Student: The target is ribosome-binding factor A from an Anaerolineae bacterium, with this sequence: MSTRRQLRVAELLQRELAQMVTFELRDPRLALVTITRARVSPDLRYANIYFTTLGDQTETAEAVEALTSATSFMRRELGKRTDLRYVPDLSFHLDEGLVESRRINELLDALVIDDDDDAALAEDDDQDSTVDEE

The starting minibinder is: SERLRRIYYDQAKRVAEKAGDPKLINAFKEYAEAYKKDPGGPEAERLLKKFREEYEKYRAEQEKKNQ

The two are predicted to dock like this:
């Protein structure tokens, strides 16, 4: 079980992919896109890459298409820029954990608060992913 | 969240500066003023949406020039 390695790879992926998306890829559909975090599987073969965008729903769909089209290029660049023995397969997802609704928060004050949206700050900490690598 | 609002602020600033378009720069300046007063406030959110709309107009104009 490898939690420190998962975190290190996730941080590496987030940093390198953010650099590529923000500064290097010239696809205009990515101009408003920011890579926010990554999660890597325990075997380091798969990575969920999370992003946010200033764009609306249509522009978000275009961003997913652009990221998907650029996946092979980004994986090759990761292989050149990192010492990873295997570059994980990449999947791109909107970072819904960062999305907040003030209206939902007001309604939830009248009801029991659901943890999912409020736990966005806490979710990263509780997966037991920060301890030993074996 | 505050991290997300900062991400949006930095992205809007970078885009406006690189484009150099007066309408985008003005939209960013209005948004930046509201952001400094209350980053999560309704005025900052409204002006960020206005900036995004101006950026879409700018992008459409640039695509026509390149064709």
């Amino acid at each position: 079980m490898s939690t420190r390695r998962q975190l290190r790879v996730a941080e590496l992926l987030q940093r390198e992919l953010a650099q590529m998306v923000t500064f290097e890829l010239r696809d205009p559909r990515l101009a408003l896109v920011t890579i926010t975090r990554a999660r890597v599987s325990p075997d380091l073969r798969y990575a969920n890459i999370y992003f946010t965008t200033l764009g609306d729903q249509t522009e978000t769909a275009e961003a997913v298409e652009a990221l998907t089209s650029a996946t092979s290029f980004m994986r090759r660049e990761l292989g050149k820029r990192t010492d990873l023995r295997y570059v994980p397969d990449l999947s791109f997802h909107l970072d819904e954990g960062l999305v907040e609704s003030r209206r939902i928060n007001e309604l939830l004050d009248a009801l029991v608060i659901d943890d999912d949206d409020d736990a966005a700050l806490a979710e990263d900490d509780d997966q037991d992913s920060t301890v030993d690598e074996e | 969240s505050e991290r997300l609002r900062r991400i949006y602020y930095d992205q809007a600033k970078r885009v406006a500066e690189k484009a150099g378009d007066p309408k985008l720069i003005n939209a960013f300046k209005e948004y930046a003023e509201a952001y400094k007063k209350d980053p999560g406030g309704p005025e900052a959110e409204r002006l960020l949406k206005k900036f995004r709309e101006e950026y879409e107009k700018y992008r459409a104009e640039q695509e026509k020039k390149n064709q």

Tutor: Every structure and binding effect here is a computed best guess, not a measurement.

Student: What affinity change is expected for the binder mutant Glu56Lys?

Tutor: Glu56, in helix 3, has no contacts to cite, because the starting binder cannot be placed reliably. A large increase is predicted. Lys56 forms a salt bridge with target Asp56, so attraction probably replaces repulsion. This mutant becomes the parent sequence, on which further changes are made.

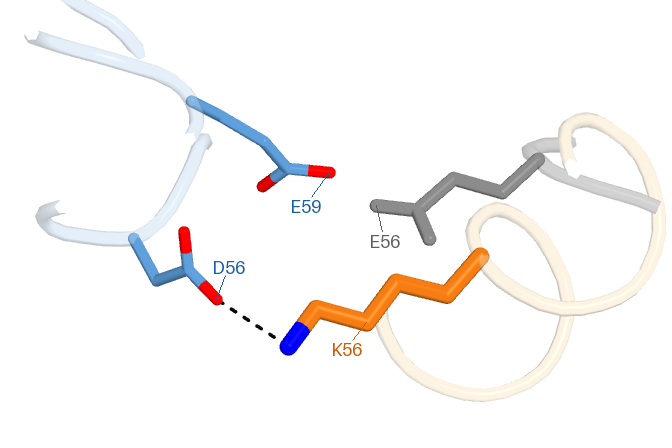
Glu56Lys is shown with the old side chain gray, the new one orange, and target Asp56 and Glu59 blue. In every panel, a dashed line is a polar contact in that particular model; the text follows the consensus of the predictions, so the two can differ.

Student: Which way does binding move with Arg3Val?

Tutor: Arg3, in helix 1, hydrogen-bonds to the backbone of target Thr36. Predicted binding stays about level, so the parent sequence stands. The binder shifts and Val3 rests against target Ile104, perhaps trading one modest contact for another.

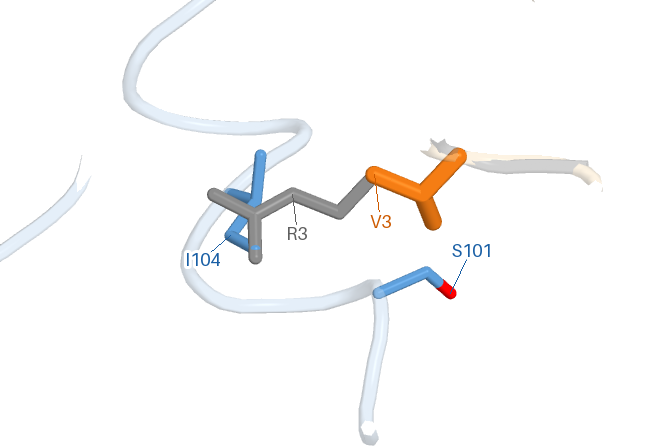
Arg3Val appears near target Ser101 and Ile104, with the old binder laid onto the new pose.

Student: What consequence does Val15Thr have?

Tutor: Val15, in helix 1, sits against target Ala31 and Leu32. Modelled binding becomes weaker. Thr15 keeps both contacts and hydrogen-bonds to the Ala31 backbone, while binder Lys18 and Tyr55 gain bonds to the backbones of target Thr22 and Pro28. Those gains do not explain the loss, though partly burying a hydroxyl may be costly.

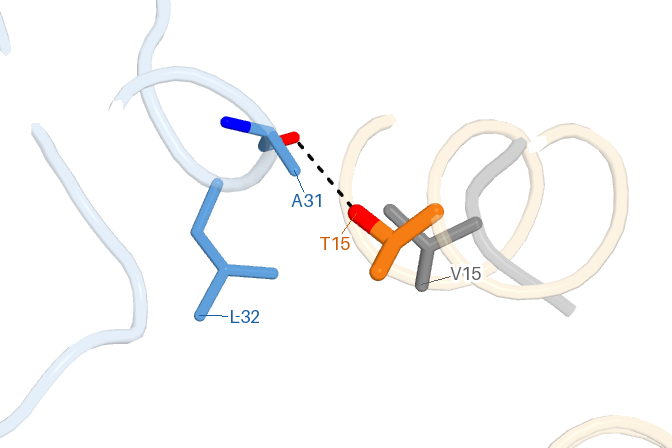
Val15Thr is shown beside target Ala31 and Leu32.

Student: Is Arg14Met likely to hurt the interaction?

Tutor: Arg14, in helix 1, leans on target Thr22. Yes, it is predicted to hurt. Met14 touches both target Thr22 and Phe23, so lost contact is no explanation. A charged side chain may simply suit this spot better.

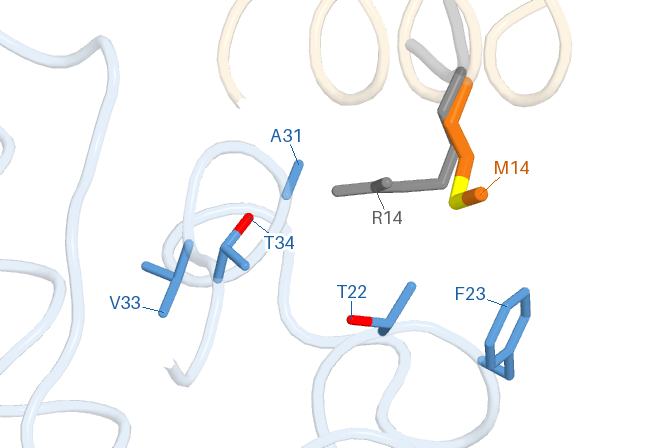
Arg14Met is shown with target Thr22, Phe23 and nearby residues.

Student: Does Val15Ile bind worse than the parent sequence?

Tutor: The parent's Val15 still meets target Ala31 and Leu32. Yes, the prediction is far worse. Ile15 keeps only Leu32, binder Ile7 loses target Thr52, and binder Gln11 gains packing against target Leu54. Taken with threonine, this suggests a site that wants a small nonpolar group and has little spare room.

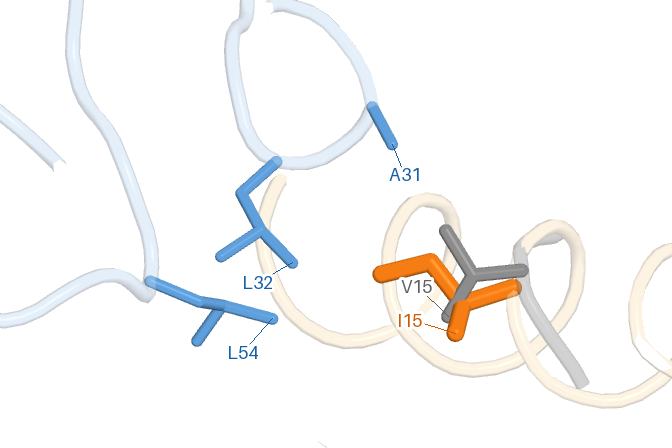
Val15Ile is shown with target Ala31, Leu32 and Leu54.

Student: What should Leu48Phe do to affinity?

Tutor: Leu48, in helix 3, lies against target Leu54. A large decrease is expected. The mutant has no dependable docked arrangement, so contacts cannot be read, but a bulky, rigid ring may not fit where leucine does.

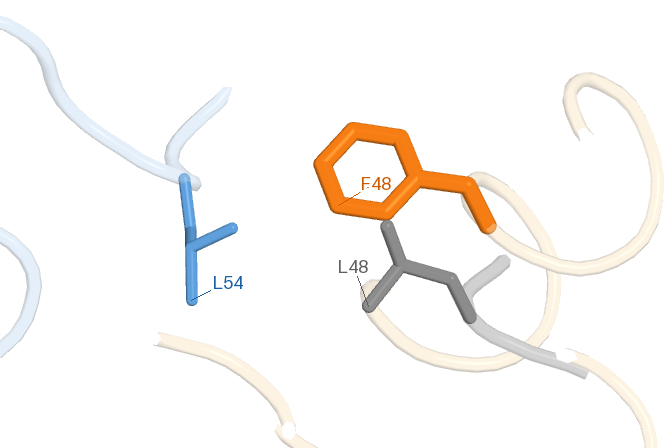
Leu48Phe is shown beside target Leu54.

Student: In which direction does Lys56Ile take binding?

Tutor: Binder Lys56 holds the salt bridge to target Asp56. Predicted binding goes sharply downward. Ile56 touches target Glu59 but cannot pair with either acid. With glutamate and isoleucine both far behind lysine, positive charge seems to be what counts.

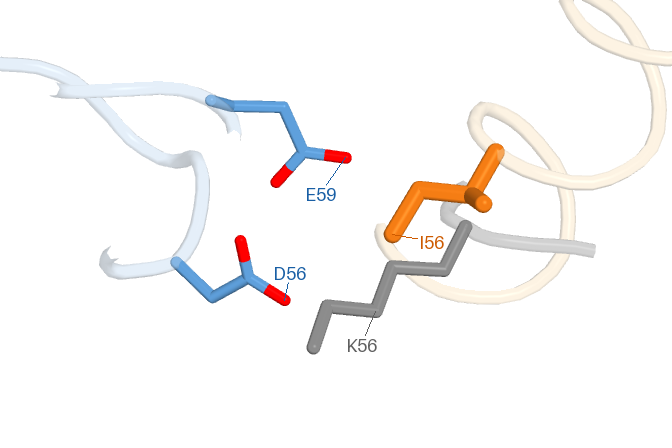
Lys56Ile is shown with target Asp56 and Glu59.

Student: What follows from Ser1Ala?

Tutor: Ser1, ahead of helix 1, only grazes target Leu98. Computed binding becomes weaker. Ala1 contacts target Arg102 and Asn105, which leaves the decline unexplained. Serine often caps the start of a helix, and losing that could matter.

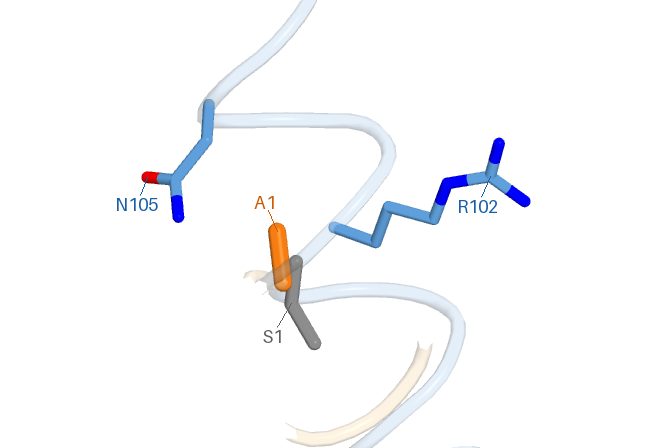
Ser1Ala appears near target Arg102 and Asn105, with the old binder laid onto the new pose.

Student: Would Gln11Lys harm the interaction?

Tutor: Gln11, in helix 1, hydrogen-bonds to target Thr34 and the backbones of Leu32 and Leu54, and also rests on Leu32. No, it is predicted to help greatly. In a shifted pose, Lys11 lies against both target leucines and bonds to the Val33 backbone. Binder Arg14 gains a bond to the backbone of target Thr22, while binder Ile7 and Val15 lose target Thr52 and Ala31, respectively. Lysine plausibly suits the site by offering a hydrocarbon stem to the leucines and an amino group to a carbonyl. The parent sequence takes up this change.

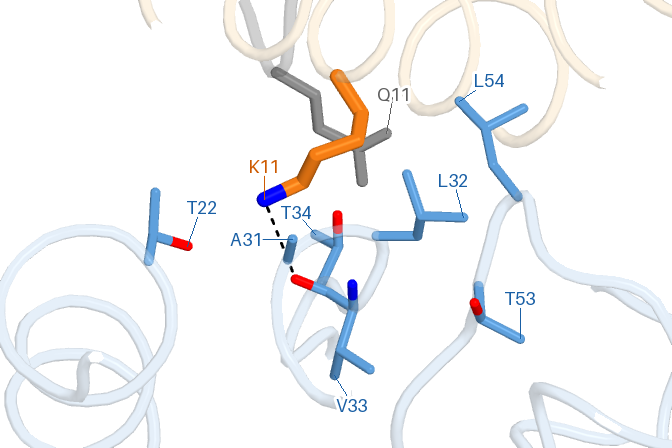
Gln11Lys is shown among target residues including Leu32, Val33, Thr34 and Leu54.

Student: Is Tyr8Arg a poorer binder than this new parent?

Tutor: Tyr8, in helix 1, presses against target Leu54. Yes, it is modelled as poorer. Arg8 keeps that contact and hydrogen-bonds to target Thr52, but the binder moves. Among other rearrangements, binder Leu4 exchanges target Thr52 and Leu98 for Asp95, and binder Arg14 loses its backbone bond. The aromatic ring may support a better overall fit.

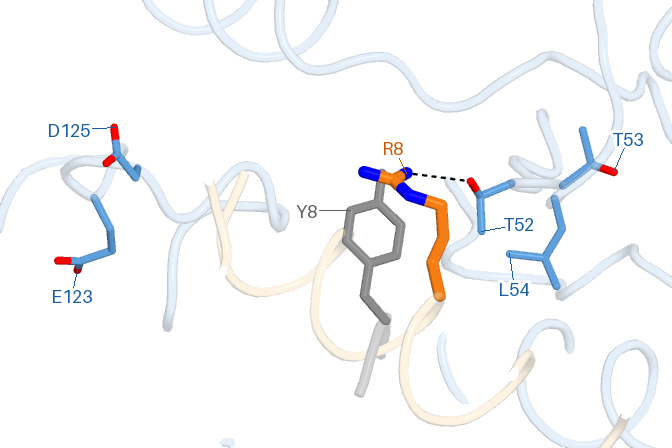
Tyr8Arg is shown with target residues including Thr52, Thr53 and Leu54.

Student: How is affinity expected to respond to Leu4His?

Tutor: Leu4, in helix 1, nestles against target Thr52 and Leu98. A large drop is predicted. The pose shifts, His4 merely brushes target Thr52, Asp95 and Gly97, and binder Arg3 loses its bond to target Thr36. A polar ring apparently cannot reproduce leucine's hydrophobic packing.

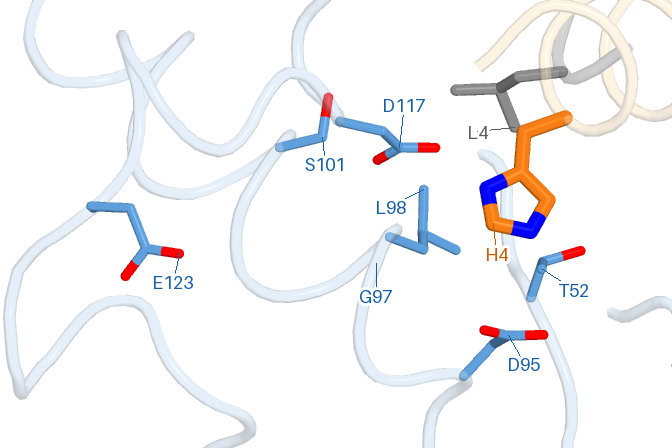
Leu4His is shown with target residues including Thr52, Asp95, Gly97 and Leu98.

Student: Does Glu53Arg move binding either way?

Tutor: Glu53, in helix 3, has no lasting contact with the target. The prediction shows no clear direction, and the change is not kept. Although the pose shifts, Arg53 finds no regular partner either, which is probably why reversing the charge matters little.

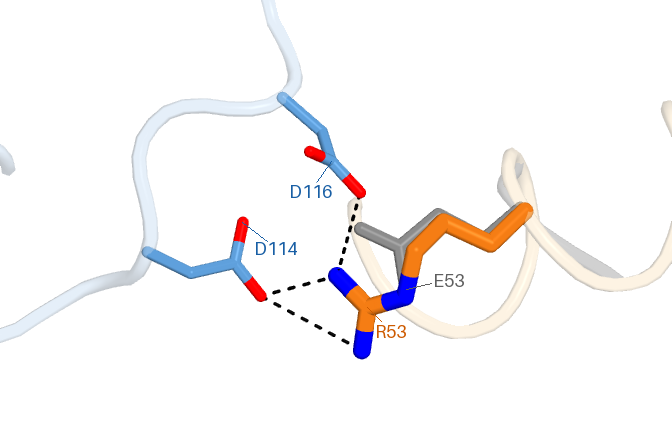
Glu53Arg appears with target Asp114 and Asp116, with the old binder laid onto the new pose.

Student: What does Arg52Glu do to binding?

Tutor: Arg52, in helix 3, hydrogen-bonds to the backbone of target Leu54. Predicted binding becomes much weaker, and no trustworthy pose emerges. Glutamate cannot donate that bond, and it may also be repelled by target Asp56 and Glu59.

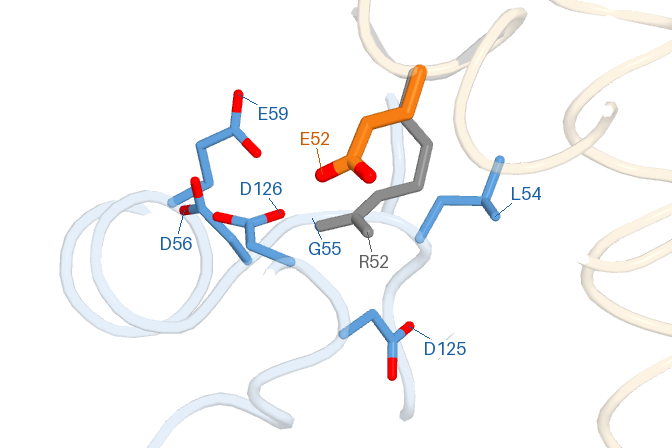
Arg52Glu is laid onto the parent's pose near target Leu54, Gly55, Asp56 and Glu59.

Student: Is Phe51Trp likely to damage the interaction?

Tutor: Phe51, in helix 3, only just reaches target Leu54. No, it is expected to help. Trp51 packs against both target Leu32 and Leu54, although the pose shifts and binder Arg14 loses its bond to the backbone of target Thr22. The larger ring probably covers the leucine pair more fully. This change joins the parent sequence.

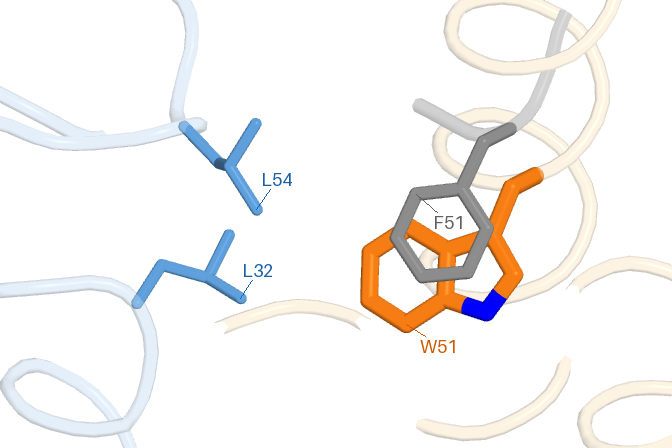
Phe51Trp is shown with target Leu32 and Leu54.

Student: Is Glu45Arg worse than the updated parent?

Tutor: Glu45, in helix 3, makes no consistent target contact. No, predicted binding is about equivalent, so the parent stays. Arg45 makes none either, suggesting that this position lies outside the working interface.

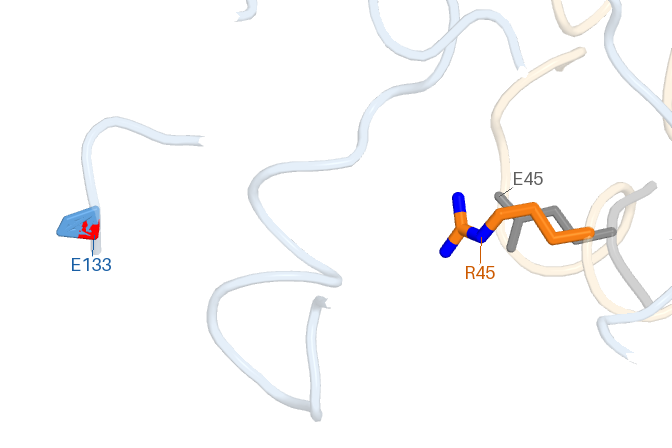
Glu45Arg is shown with target Glu133.

Student: What affinity change should I expect from Lys11Leu?

Tutor: In the current parent, Lys11 lies against target Leu32 and Leu54 and hydrogen-bonds to target Thr22 and the Val33 backbone. A large decrease is computed. Leu11 retains both leucine contacts but neither bond. Since polar glutamine also trails lysine, the site seems to want length and a positive, hydrogen-bonding tip together.

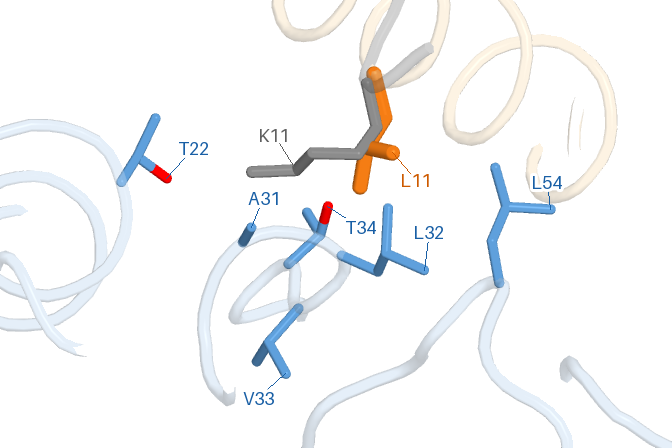
Lys11Leu is shown among target residues including Thr22, Leu32, Val33 and Leu54.

Student: Which way does binding go with Trp51Arg?

Tutor: Trp51 spans target Leu32 and Leu54. Modelled binding falls steeply, and the mutant cannot be docked with confidence. Arginine is large too, but it presumably puts a charge where broad nonpolar coverage is needed.

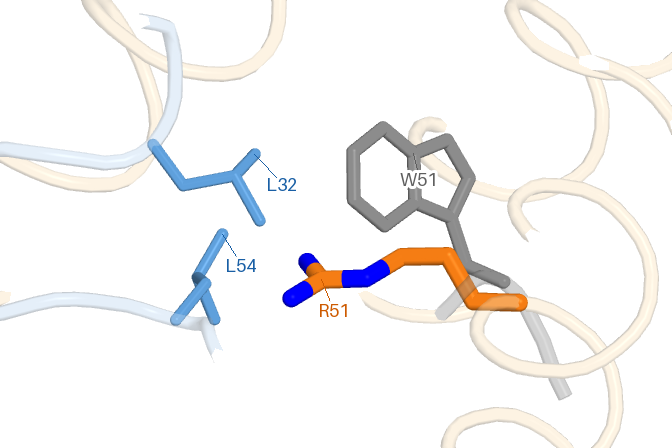
Trp51Arg is laid onto the parent's pose beside target Leu32 and Leu54.

Student: What is the consequence of Glu45Asp?

Tutor: Glu45 still lacks a stable partner on the target. Predicted binding is essentially unchanged, and the parent is retained. The pose shifts, but Asp45 also stays unengaged, so neither length nor charge appears important here.

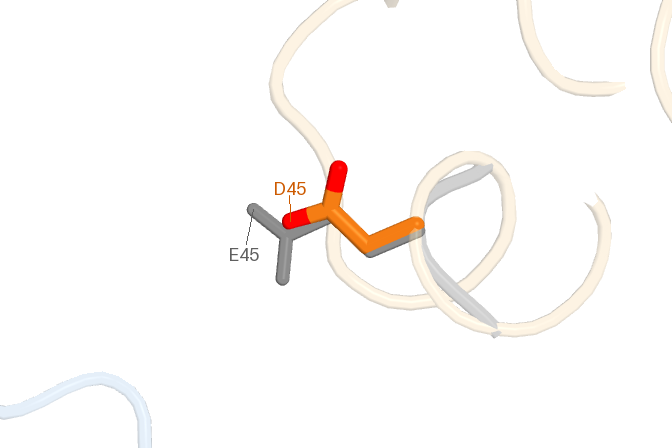
Glu45Asp is shown with the old binder laid onto the new pose and no target residue close enough to draw.

Student: Would Arg3Glu hurt the interaction?

Tutor: Arg3 bonds to the backbone of target Thr36. No, the predicted interaction stays about the same, and arginine remains. Glu3 lightly touches target Leu98, Asp132 and Glu134, while binder Lys11 loses its bond to target Thr22. With valine also tolerated, the Thr36 bond looks dispensable.

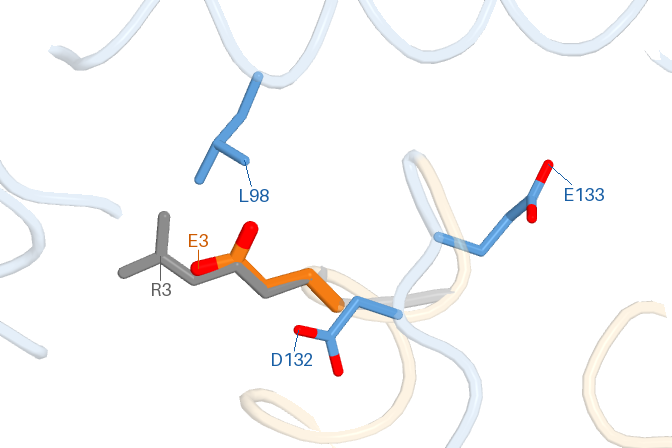
Arg3Glu appears with target Leu98, Asp132 and Glu133, with the old binder laid onto the new pose.

Student: Which sequence comes out best overall?

Tutor: The one carrying Glu56Lys, Gln11Lys and Phe51Trp. It is predicted to bind far better than the start, with a confidently modelled interface: SERLRRIYYDKAKRVAEKAGDPKLINAFKEYAEAYKKDPGGPEAERLLKKWREEYKKYRAEQEKKNQ

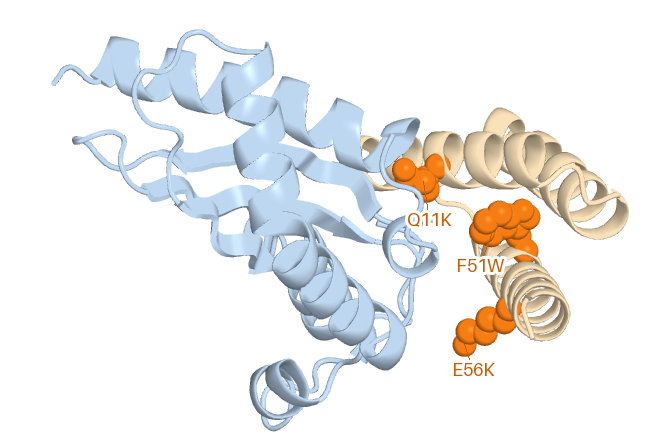
The final complex shows the target in pale blue and the binder in pale orange, with side chains that differ from the start as orange spheres.

Student: So what does this target want from a binder?

Tutor: The predictions favor covering target Leu32 and Leu54 from helices 1 and 3. Binder Tyr8 and Leu48 meet Leu54, Val15 and Tyr55 meet Leu32, and Lys11 and Trp51 reach both. Size appears to matter site by site: a large aromatic at binder position 51, but valine at 15 and leucine at 48. Tyrosine is preferred at 8, and leucine at 4, against target Thr52 and Leu98.

Around that patch, they favor positive side chains with specific partners: Lys11 for the backbone of target Val33, Arg52 for the backbone of target Leu54, and Lys56 for target Asp56. Binder Arg14 and Ser1 are also worth keeping, for less clear reasons, whereas positions 3, 45 and 53 tolerate either charge.

The predictions argue against extra bulk at binder positions 15 and 48, polar replacements at 4, 15 and 51, and removing the positive charge at 11, 14, 52 or 56.